Client: My target is a DUF2267 domain-containing protein from Pseudonocardiaceae. The site spans helices and a glutamate-rich loop, and my minibinder has 65 residues.

Target sequence: MDYHQFVDEVAERADVSREQAEALTRATLWTLGERITGGEARHIAGQLPVELQTRLIAAEEEAEGFSLDEFIRRTAERAGVDRGTADIGTAAVFATLRDTISGDDVRHMMSQLPLEFREVAPGPRLSDVRVTGGDLP

Starting binder: STEERFARDFRRASGRFQEYFGGYLRRILEENGSLSEEDLADYLFAYEVFLEKFLDAQKRKLAAQ

Predicted structure:
């Protein structure tokens, strides 16, 4: 998937303009790169268009441990959109990532994120009772 | 000191940036036999993005102190 196809998918999924989809894509990948380790970011980036690799590769190696709430807040600020739009846009970017990188790499990336991120990422497919995140103790 | 910490952080981060995106340019050179003006412009753009993110992260560290 090239850069333009990626942005078009985000725009369609989030029901936003192409300009907003570009901003949401860049902001979400920037924030994701801060939330996962530098090694994981570099691993995923190799499956992205180079224009998006620059957005995902964080300046620092260590992952920050911020919440989903802080993730959405940073994304909204960086994309110049309200929080509701950032919430929808974050989900759209994560869904588009799932279509772009291997399923094993999606699972590996999600393993670095708190379980609350399952509600944003492609969680509906993980809501089947046979997946680990769907069971209650 | 804050200035010494900033300089150290920058050297480490820029070194990692060069390793990743310099490695990307090296692969293009090896595969294509040359680097285009577009390849170099893409690298410089990536460096500008890196600087924006690095400075933002440093500002957040200072605000947390």
């Amino acid at each position: 998937m090239d850069y333009h196809q990626f942005v078009d998918e985000v725009a369609e999924r989030a029901d936003v303009s192409r300009e907003q989809a570009e901003a949401l894509t860049r902001a979400t990948l920037w924030t994701l790169g801060e939330r996962i380790t530098g090694g994981e970011a570099r691993h995923i980036a190799g499956q992205l268009p180079v224009e998006l690799q620059t957005r995902l590769i964080a300046a620092e190696e260590e992952a920050e441990g911020f919440s989903l709430d802080e993730f959405i807040r940073r994304t909204a600020e960086r994309a110049g959109v309200d929080r509701g739009t950032a919430d929808i846009g974050t989900a759209a970017v994560f869904a588009t990532l799932r279509d772009t990188i291997s399923g094993d790499d999606v699972r590996h990336m999600m393993s670095q994120l708190p379980l609350e991120f399952r509600e944003v990422a492609p969680g509906p497919r993980l809501s089947d009772v046979r997946v680990t995140g769907g069971d209650l103790p | 000191s804050t200035e010494e910490r900033f300089a150290r952080d920058f050297r480490r981060a820029s070194g990692r940036f060069q390793e990743y995106f310099g490695g990307y340019l090296r692969r293009i050179l090896e595969e294509n036999g040359s680097l285009s003006e577009e390849d170099l412009a893409d690298y410089l753009f990536a460096y500008e993005v890196f600087l924006e993110k690095f400075l933002d992260a440093q500002k957040r560290k200072l605000a947390a102190q």

Consultant: All structures and binding outcomes here are computed, not measured. Each design is compared with the parent sequence, meaning the best so far.

Client: Does binding survive lysine 53 to methionine intact?

Consultant: No, predicted binding weakens greatly. Binder Lys53, in helix 2, rests against target Trp30 and hydrogen-bonds to the target backbone at Thr54, Arg55 and Ile57. Methionine yields no reliable complex, probably because it lacks the amino group that donates those bonds.

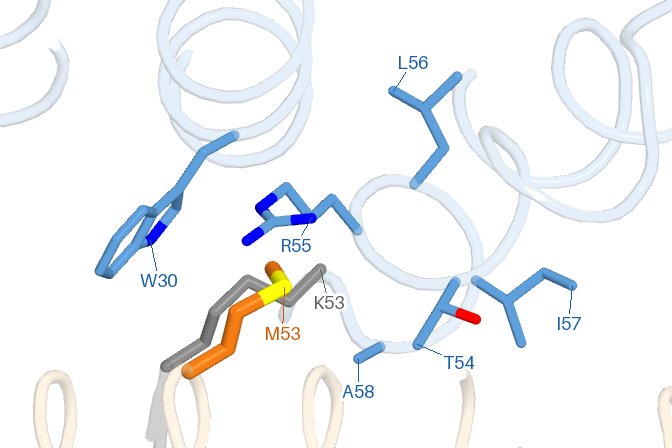
Lysine 53 to methionine near target Trp30, Thr54, Arg55 and Ile57, with the old side chain gray, the new orange and target residues blue. Throughout, dashed lines are the polar contacts of just the one model drawn; some don't hold up in repeat predictions, and the text doesn't count them.

Client: In which direction do glutamate 52 to isoleucine and phenylalanine 54 to arginine push binding?

Consultant: Sharply downward, in the prediction. These helix 2 residues originally touch target Trp30 and Ala59, respectively. The mutated binder cannot be placed with confidence, and either mutation could be responsible.

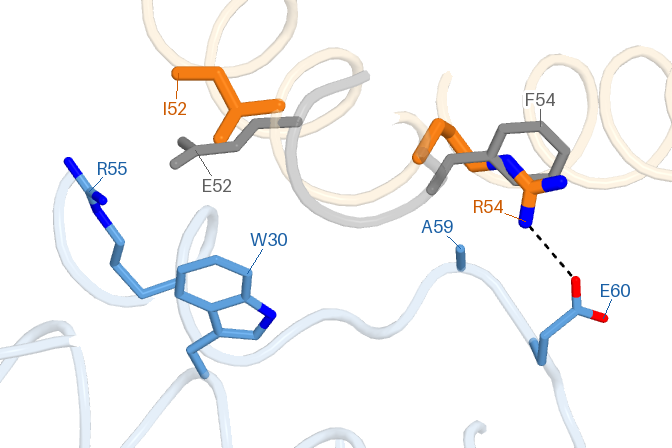
Glutamate 52 to isoleucine and phenylalanine 54 to arginine, near target Trp30 and Ala59.

Client: Does binding rise after aspartate 56 to tyrosine and arginine 60 to phenylalanine?

Consultant: No, it is predicted to fall steeply. On binder helix 2, Asp56 forms a salt bridge with target Arg78, and Arg60 with target Glu34 and Glu64. Aromatic rings cannot replace those charge pairs, which may explain why no convincing complex emerges.

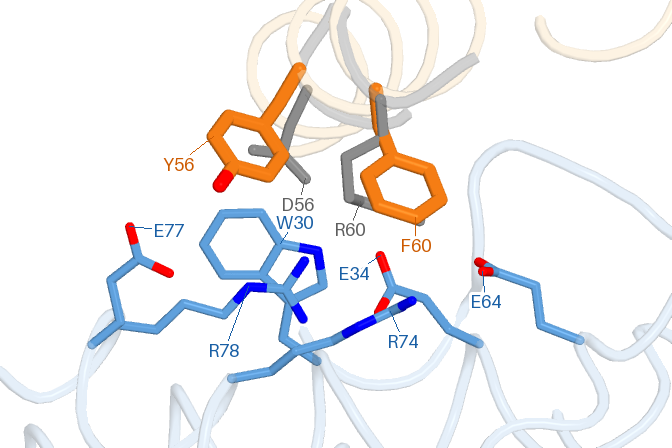
Aspartate 56 to tyrosine and arginine 60 to phenylalanine, overlaid on the earlier pose near target Glu34, Glu64 and Arg78.

Client: For my report, what is the expected effect of alanine 13 to methionine with aspartate 56 to leucine?

Consultant: Binding is expected to diminish greatly, with no dependable binding mode. Binder Ala13, in helix 1, only grazes target Ala59. Methionine may crowd that spot, while leucine cannot pair with target Arg78.

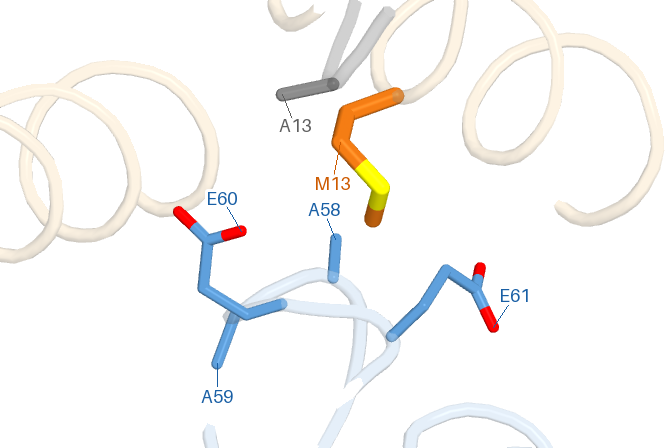
Alanine 13 to methionine, near target Ala59 and Glu60.

Client: Do alanine 46 to leucine and valine 49 to aspartate make this a weaker binder?

Consultant: Yes, weaker as modelled. Both helix 2 positions keep touching target Thr54. Leucine also reaches target Val50, and aspartate forms salt bridges with target Arg26 and Arg55, but binder Tyr20 loses its hydrogen bond to target Gln53. New salt bridges may not repay the cost of stripping water from a charge.

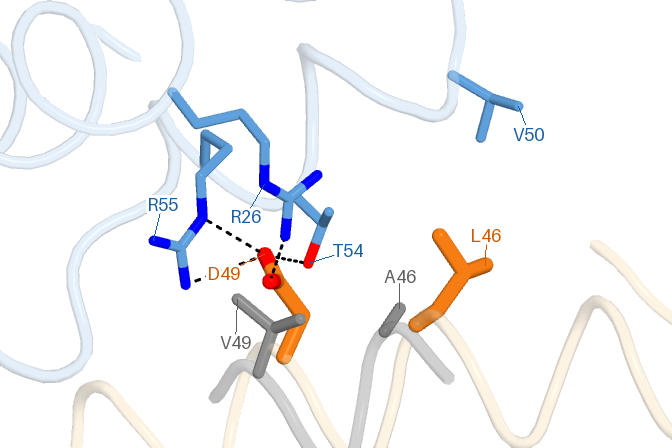
Alanine 46 to leucine and valine 49 to aspartate, near target Arg26, Val50, Thr54 and Arg55.

Client: Does binding survive phenylalanine 45 to glutamate and alanine 57 to arginine?

Consultant: Yes, and predicted binding improves greatly. Both original helix 2 residues hardly reach the target. Now Glu45 forms a salt bridge with target Arg55, while Arg57 lies against target Glu60, pairs with Glu64 and hydrogen-bonds to the Glu62 backbone. Matching the local charges probably helps, though neither mutation can take sole credit. Both enter the parent sequence.

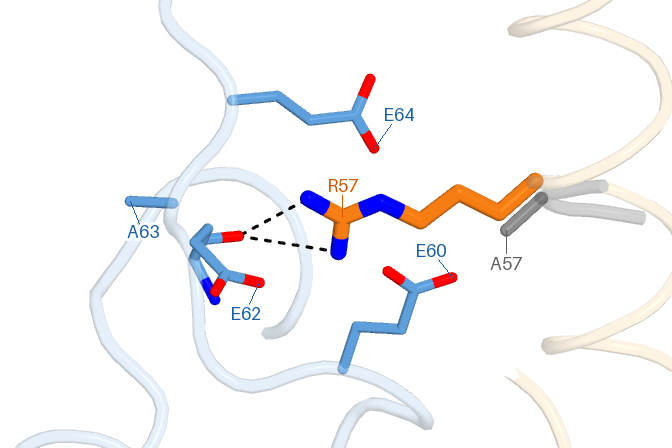
Alanine 57 to arginine, near target Glu60, Glu62 and Glu64.

Client: Which way do phenylalanine 50 to leucine and phenylalanine 54 to methionine push binding?

Consultant: Far downward, by prediction. Both helix 2 positions still touch target Ala59, but neighboring contacts disappear, including the bond from binder Arg57 to the target backbone. The rigid rings may hold the helix in place better than their replacements.

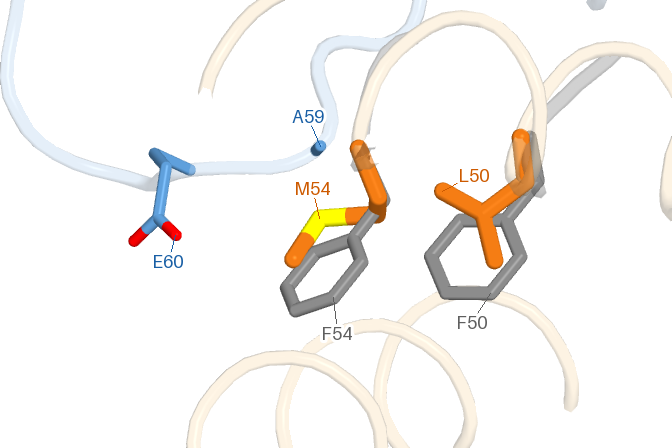
Phenylalanine 50 to leucine and phenylalanine 54 to methionine, near target Ala59 and Glu60.

Client: Determine whether binding rises after glutamate 45 to aspartate and arginine 57 to glutamine.

Consultant: No, computed binding falls sharply. Aspartate keeps the charge but loses the bridge to target Arg55, probably for lack of reach. Neutral glutamine still touches target Glu60 but loses the links to Glu62 and Glu64.

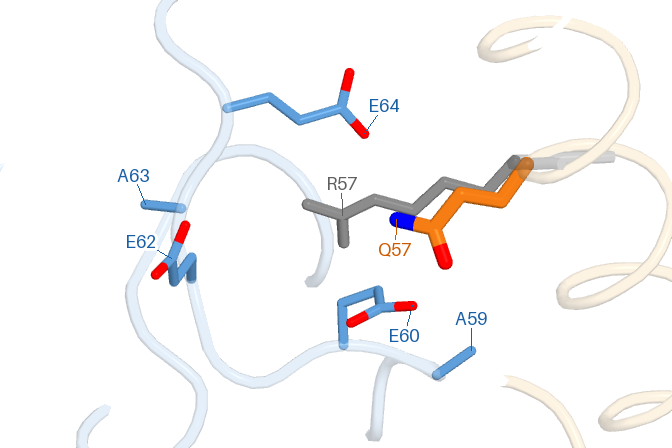
Arginine 57 to glutamine, near target Glu60, Glu62 and Glu64.

Client: What should I expect from tyrosine 20 to phenylalanine with phenylalanine 21 to methionine?

Consultant: They are expected to diminish binding. In binder helix 1, Phe20 keeps the packing against target Arg42, Gln53 and Ile57 but has no hydroxyl to bond with Gln53. Binder Met21 retains target Thr54 and loses Ile57. Either loss could matter.

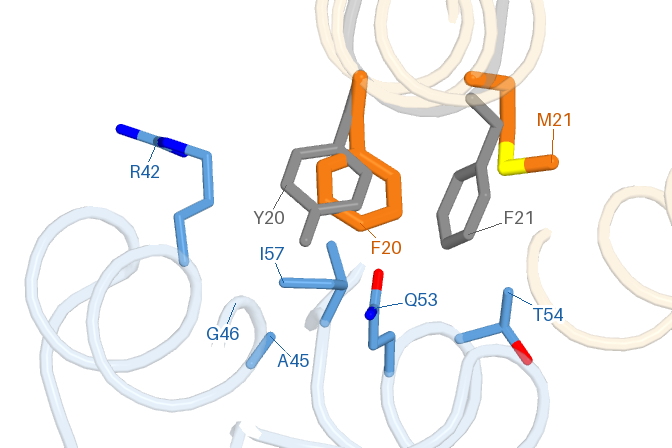
Tyrosine 20 to phenylalanine and phenylalanine 21 to methionine, near target Arg42, Gln53, Thr54 and Ile57.

Client: Is the binder weaker with alanine 13 to proline and aspartate 56 to glycine?

Consultant: Yes, much weaker in the prediction, with no trustworthy placement. Glycine removes the side chain that meets target Trp30 and Arg78. Proline and glycine also tend to destabilize helices, so the binder's fold may suffer.

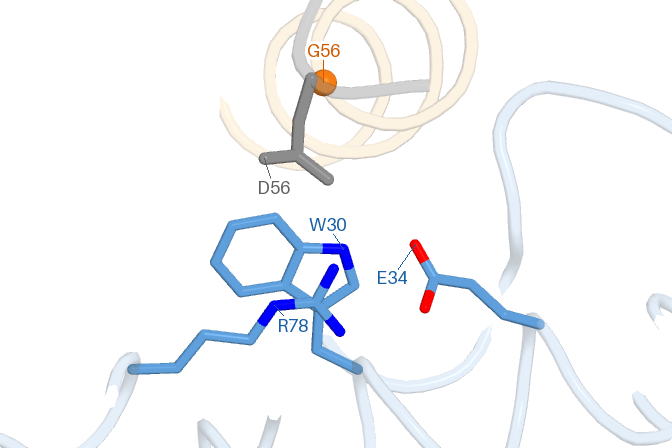
Aspartate 56 to glycine, overlaid on the earlier pose near target Trp30, Glu34 and Arg78.

Client: Does binding come through glutamine 58 to asparagine intact?

Consultant: Yes, and it is predicted to improve. Binder Gln58, in helix 2, hydrogen-bonds to target Glu60, whereas the shorter asparagine makes no lasting contact. The contacts do not explain the gain. Asn58 joins the parent sequence.

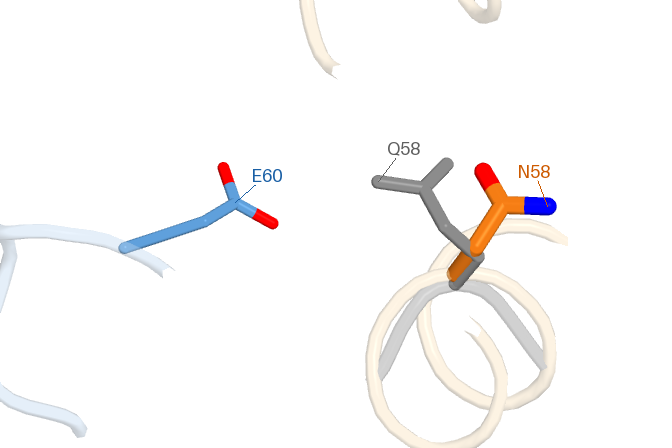
Glutamine 58 to asparagine, near target Glu60.

Client: Where do alanine 13 to threonine and glutamate 45 to lysine send binding?

Consultant: Steeply downward, as modelled. Threonine gains packing against target Ala59 and Glu60, but binder Phe54 and Arg57 each lose a contact with that loop. Lysine forfeits the salt bridge to target Arg55 and may be repelled by it.

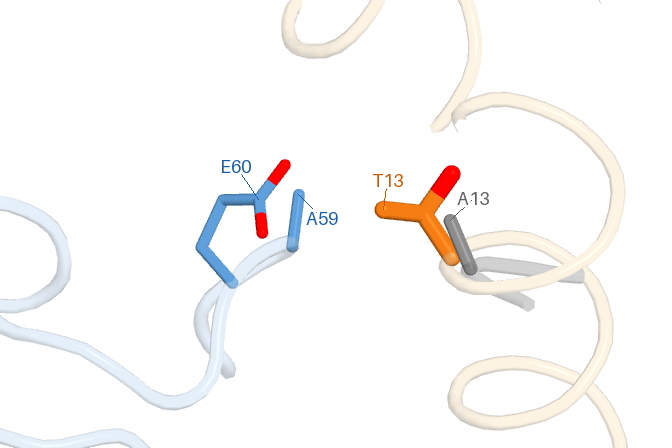
Alanine 13 to threonine, near target Ala59 and Glu60.

Client: Does binding rise after arginine 60 to glutamate?

Consultant: No, predicted binding falls greatly, leaving no credible complex. The reversal might seem to suit nearby target Arg74 and Arg78, but it puts a negative charge where arginine pairs with target Glu34 and Glu64. Those acidic partners appear to matter more.

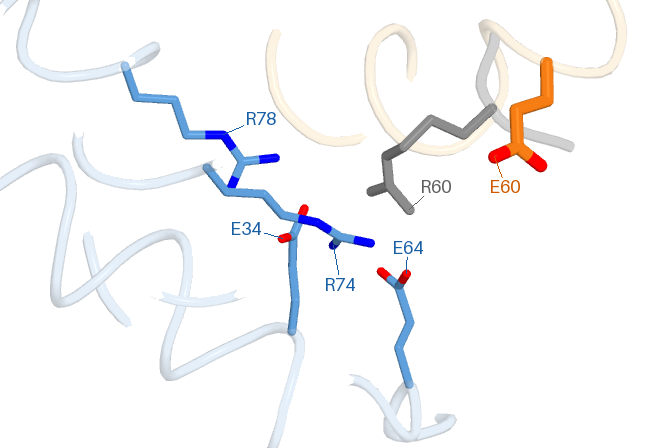
Arginine 60 to glutamate, overlaid on the earlier pose near target Glu34, Glu64, Arg74 and Arg78.

Client: Briefly, what is the expected effect of arginine 16 to phenylalanine with alanine 46 to glycine?

Consultant: Binding is expected to diminish sharply. Binder Arg16, in helix 1, forms a salt bridge with target Glu61, while phenylalanine merely brushes target Arg42. Glycine gives up most of the contact with target Thr54 and may loosen helix 2.

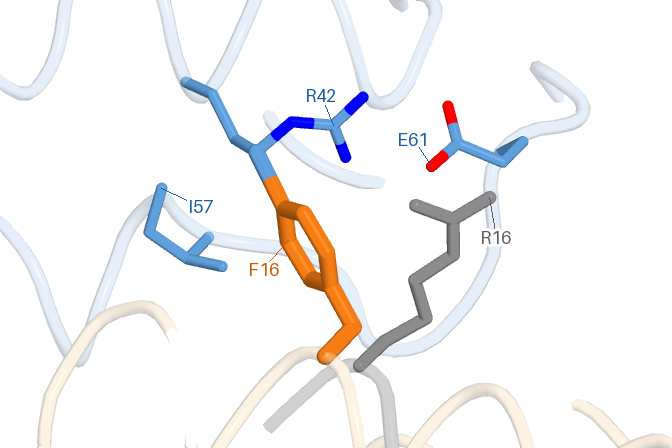
Arginine 16 to phenylalanine, near target Arg42 and Glu61.

Client: Do glutamate 52 to valine and arginine 57 to asparagine weaken the binder?

Consultant: Yes, greatly, according to the prediction. Valine scarcely reaches target Trp30. Asparagine hydrogen-bonds to target Glu60 but loses Glu62 and Glu64. Both replacements seem too short for the original contacts.

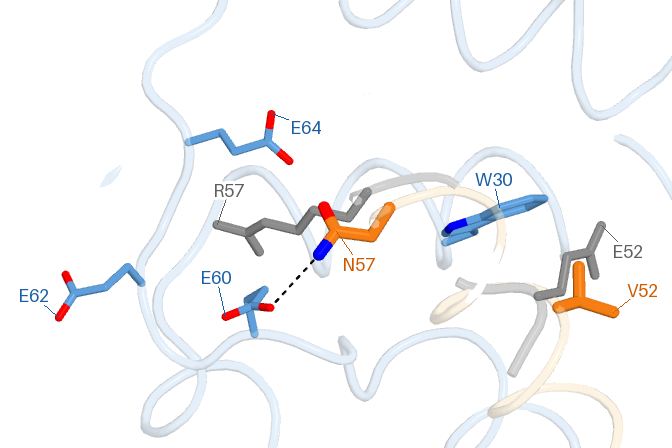
Glutamate 52 to valine and arginine 57 to asparagine, near target Trp30, Glu60, Glu62 and Glu64.

Client: Does binding survive alanine 13 to tyrosine intact?

Consultant: No, modelled binding weakens greatly. Tyrosine settles against target Ala58 and Ala59, but binder Phe50 and Phe54 lose their hold on Ala59, and binder Arg57 loses its bond to the target backbone. Extra bulk here probably wedges the loop away from helix 2.

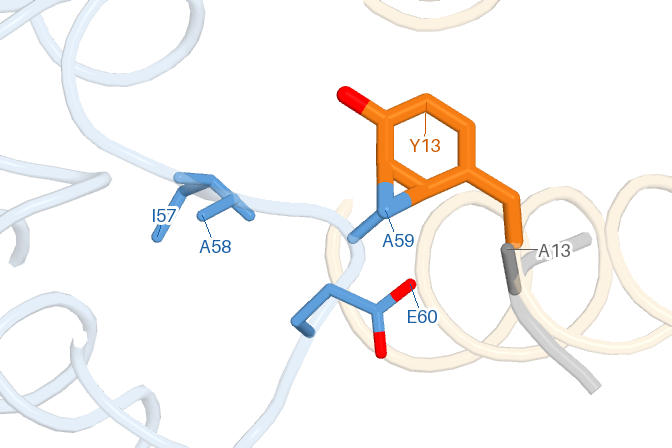
Alanine 13 to tyrosine, near target Ala58 and Ala59.

Client: In which direction do tyrosine 20 to aspartate and arginine 60 to lysine push binding?

Consultant: Far downward in the prediction, with no well-defined complex. Aspartate removes the ring that meets target Arg42, Gln53 and Ile57. Lysine stays positive but may bridge target Glu34 and Glu64 less well. Their separate effects are unknown.

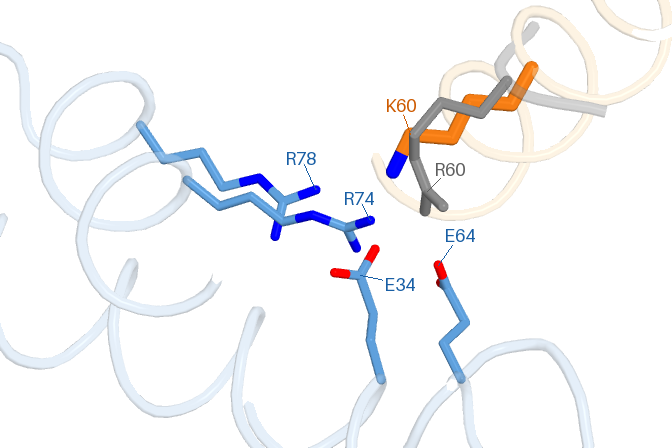
Arginine 60 to lysine, near target Glu34 and Glu64.

Client: Determine whether binding rises after tyrosine 24 to arginine and aspartate 42 to asparagine.

Consultant: Yes, it is predicted to rise. Binder Arg24, in helix 1, touches target Val50 as tyrosine does, while position 42, in helix 2, goes from skimming Val50 to resting against it. That closer fit may help, though neither mutation is isolated. Both join the parent sequence.

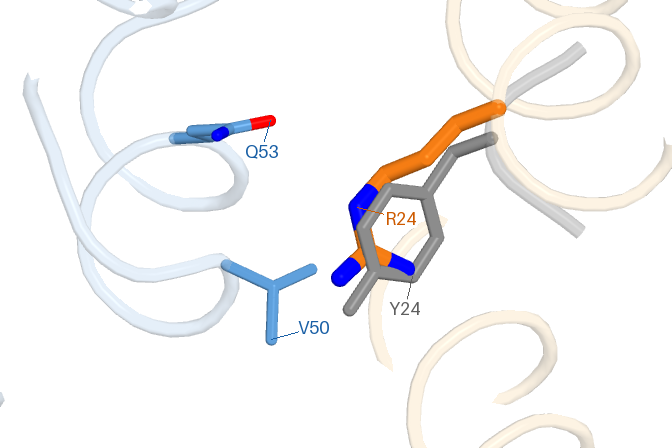
Tyrosine 24 to arginine, near target Val50 and Gln53.

Client: What is the expected effect of alanine 46 to isoleucine with arginine 57 to glutamine?

Consultant: Binding is expected to diminish greatly, and the binder's placement becomes uncertain. Glutamine cannot keep the salt bridge to target Glu64, and branched isoleucine may fit poorly beside target Thr54, which alanine only lightly touches.

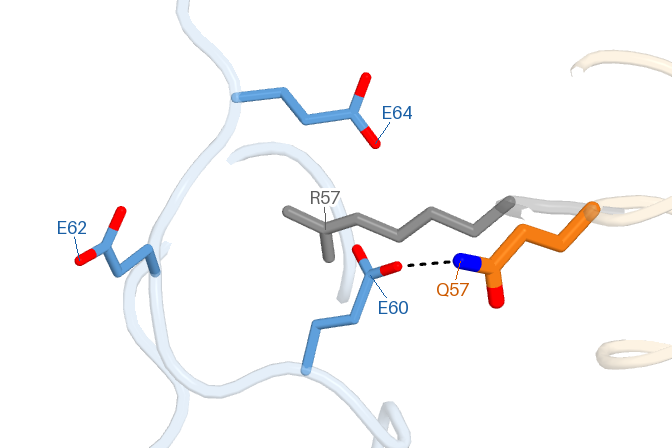
Arginine 57 to glutamine, near target Glu60, Glu62 and Glu64.

Client: Which design is best overall?

Consultant: The one carrying Arg24, Asn42, Glu45, Arg57 and Asn58. It is predicted to bind far better than the starting binder, with a confidently modelled interface.

Its sequence: STEERFARDFRRASGRFQEYFGGRLRRILEENGSLSEEDLANYLEAYEVFLEKFLDRNKRKLAAQ

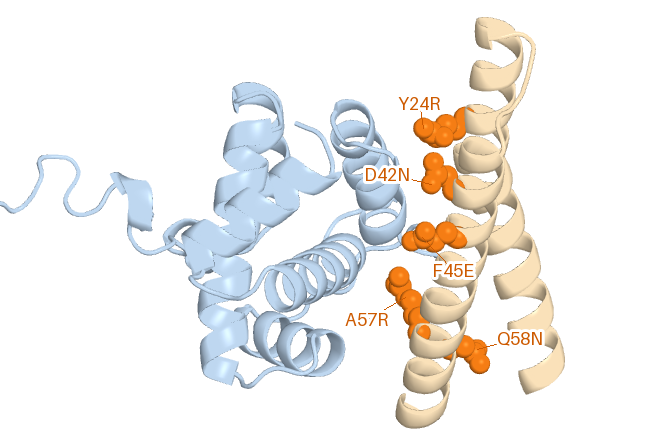
The final complex, with the target pale blue, the binder pale orange and side chains that differ from the start as orange spheres.

Client: What does this target want from a binder?

Consultant: The predictions favor long, charged side chains on helix 2, matched to their local partners. Binder Lys53 bonds to the target backbone and binder Arg60 pairs with target Glu34 and Glu64; single mutations support both. Paired mutations also favor binder Arg57 at the acidic loop, Glu45 facing target Arg55, Asp56 facing target Arg78, and Glu52 against target Trp30.

Around these, they favor aromatic packing, with binder Tyr20 and Phe21 over target Gln53 and Ile57, and binder Phe50 and Phe54 on target Ala59. The best design also has Arg16 by target Glu61, Val49 on target Thr54, Arg24 and Asn42 at target Val50, and a short Asn58.

They favor keeping alanine at binder positions 13 and 46, and avoiding proline or glycine in the helices and the shortening, neutralizing or reversing of paired charges. An added contact deserves caution whenever it displaces existing ones.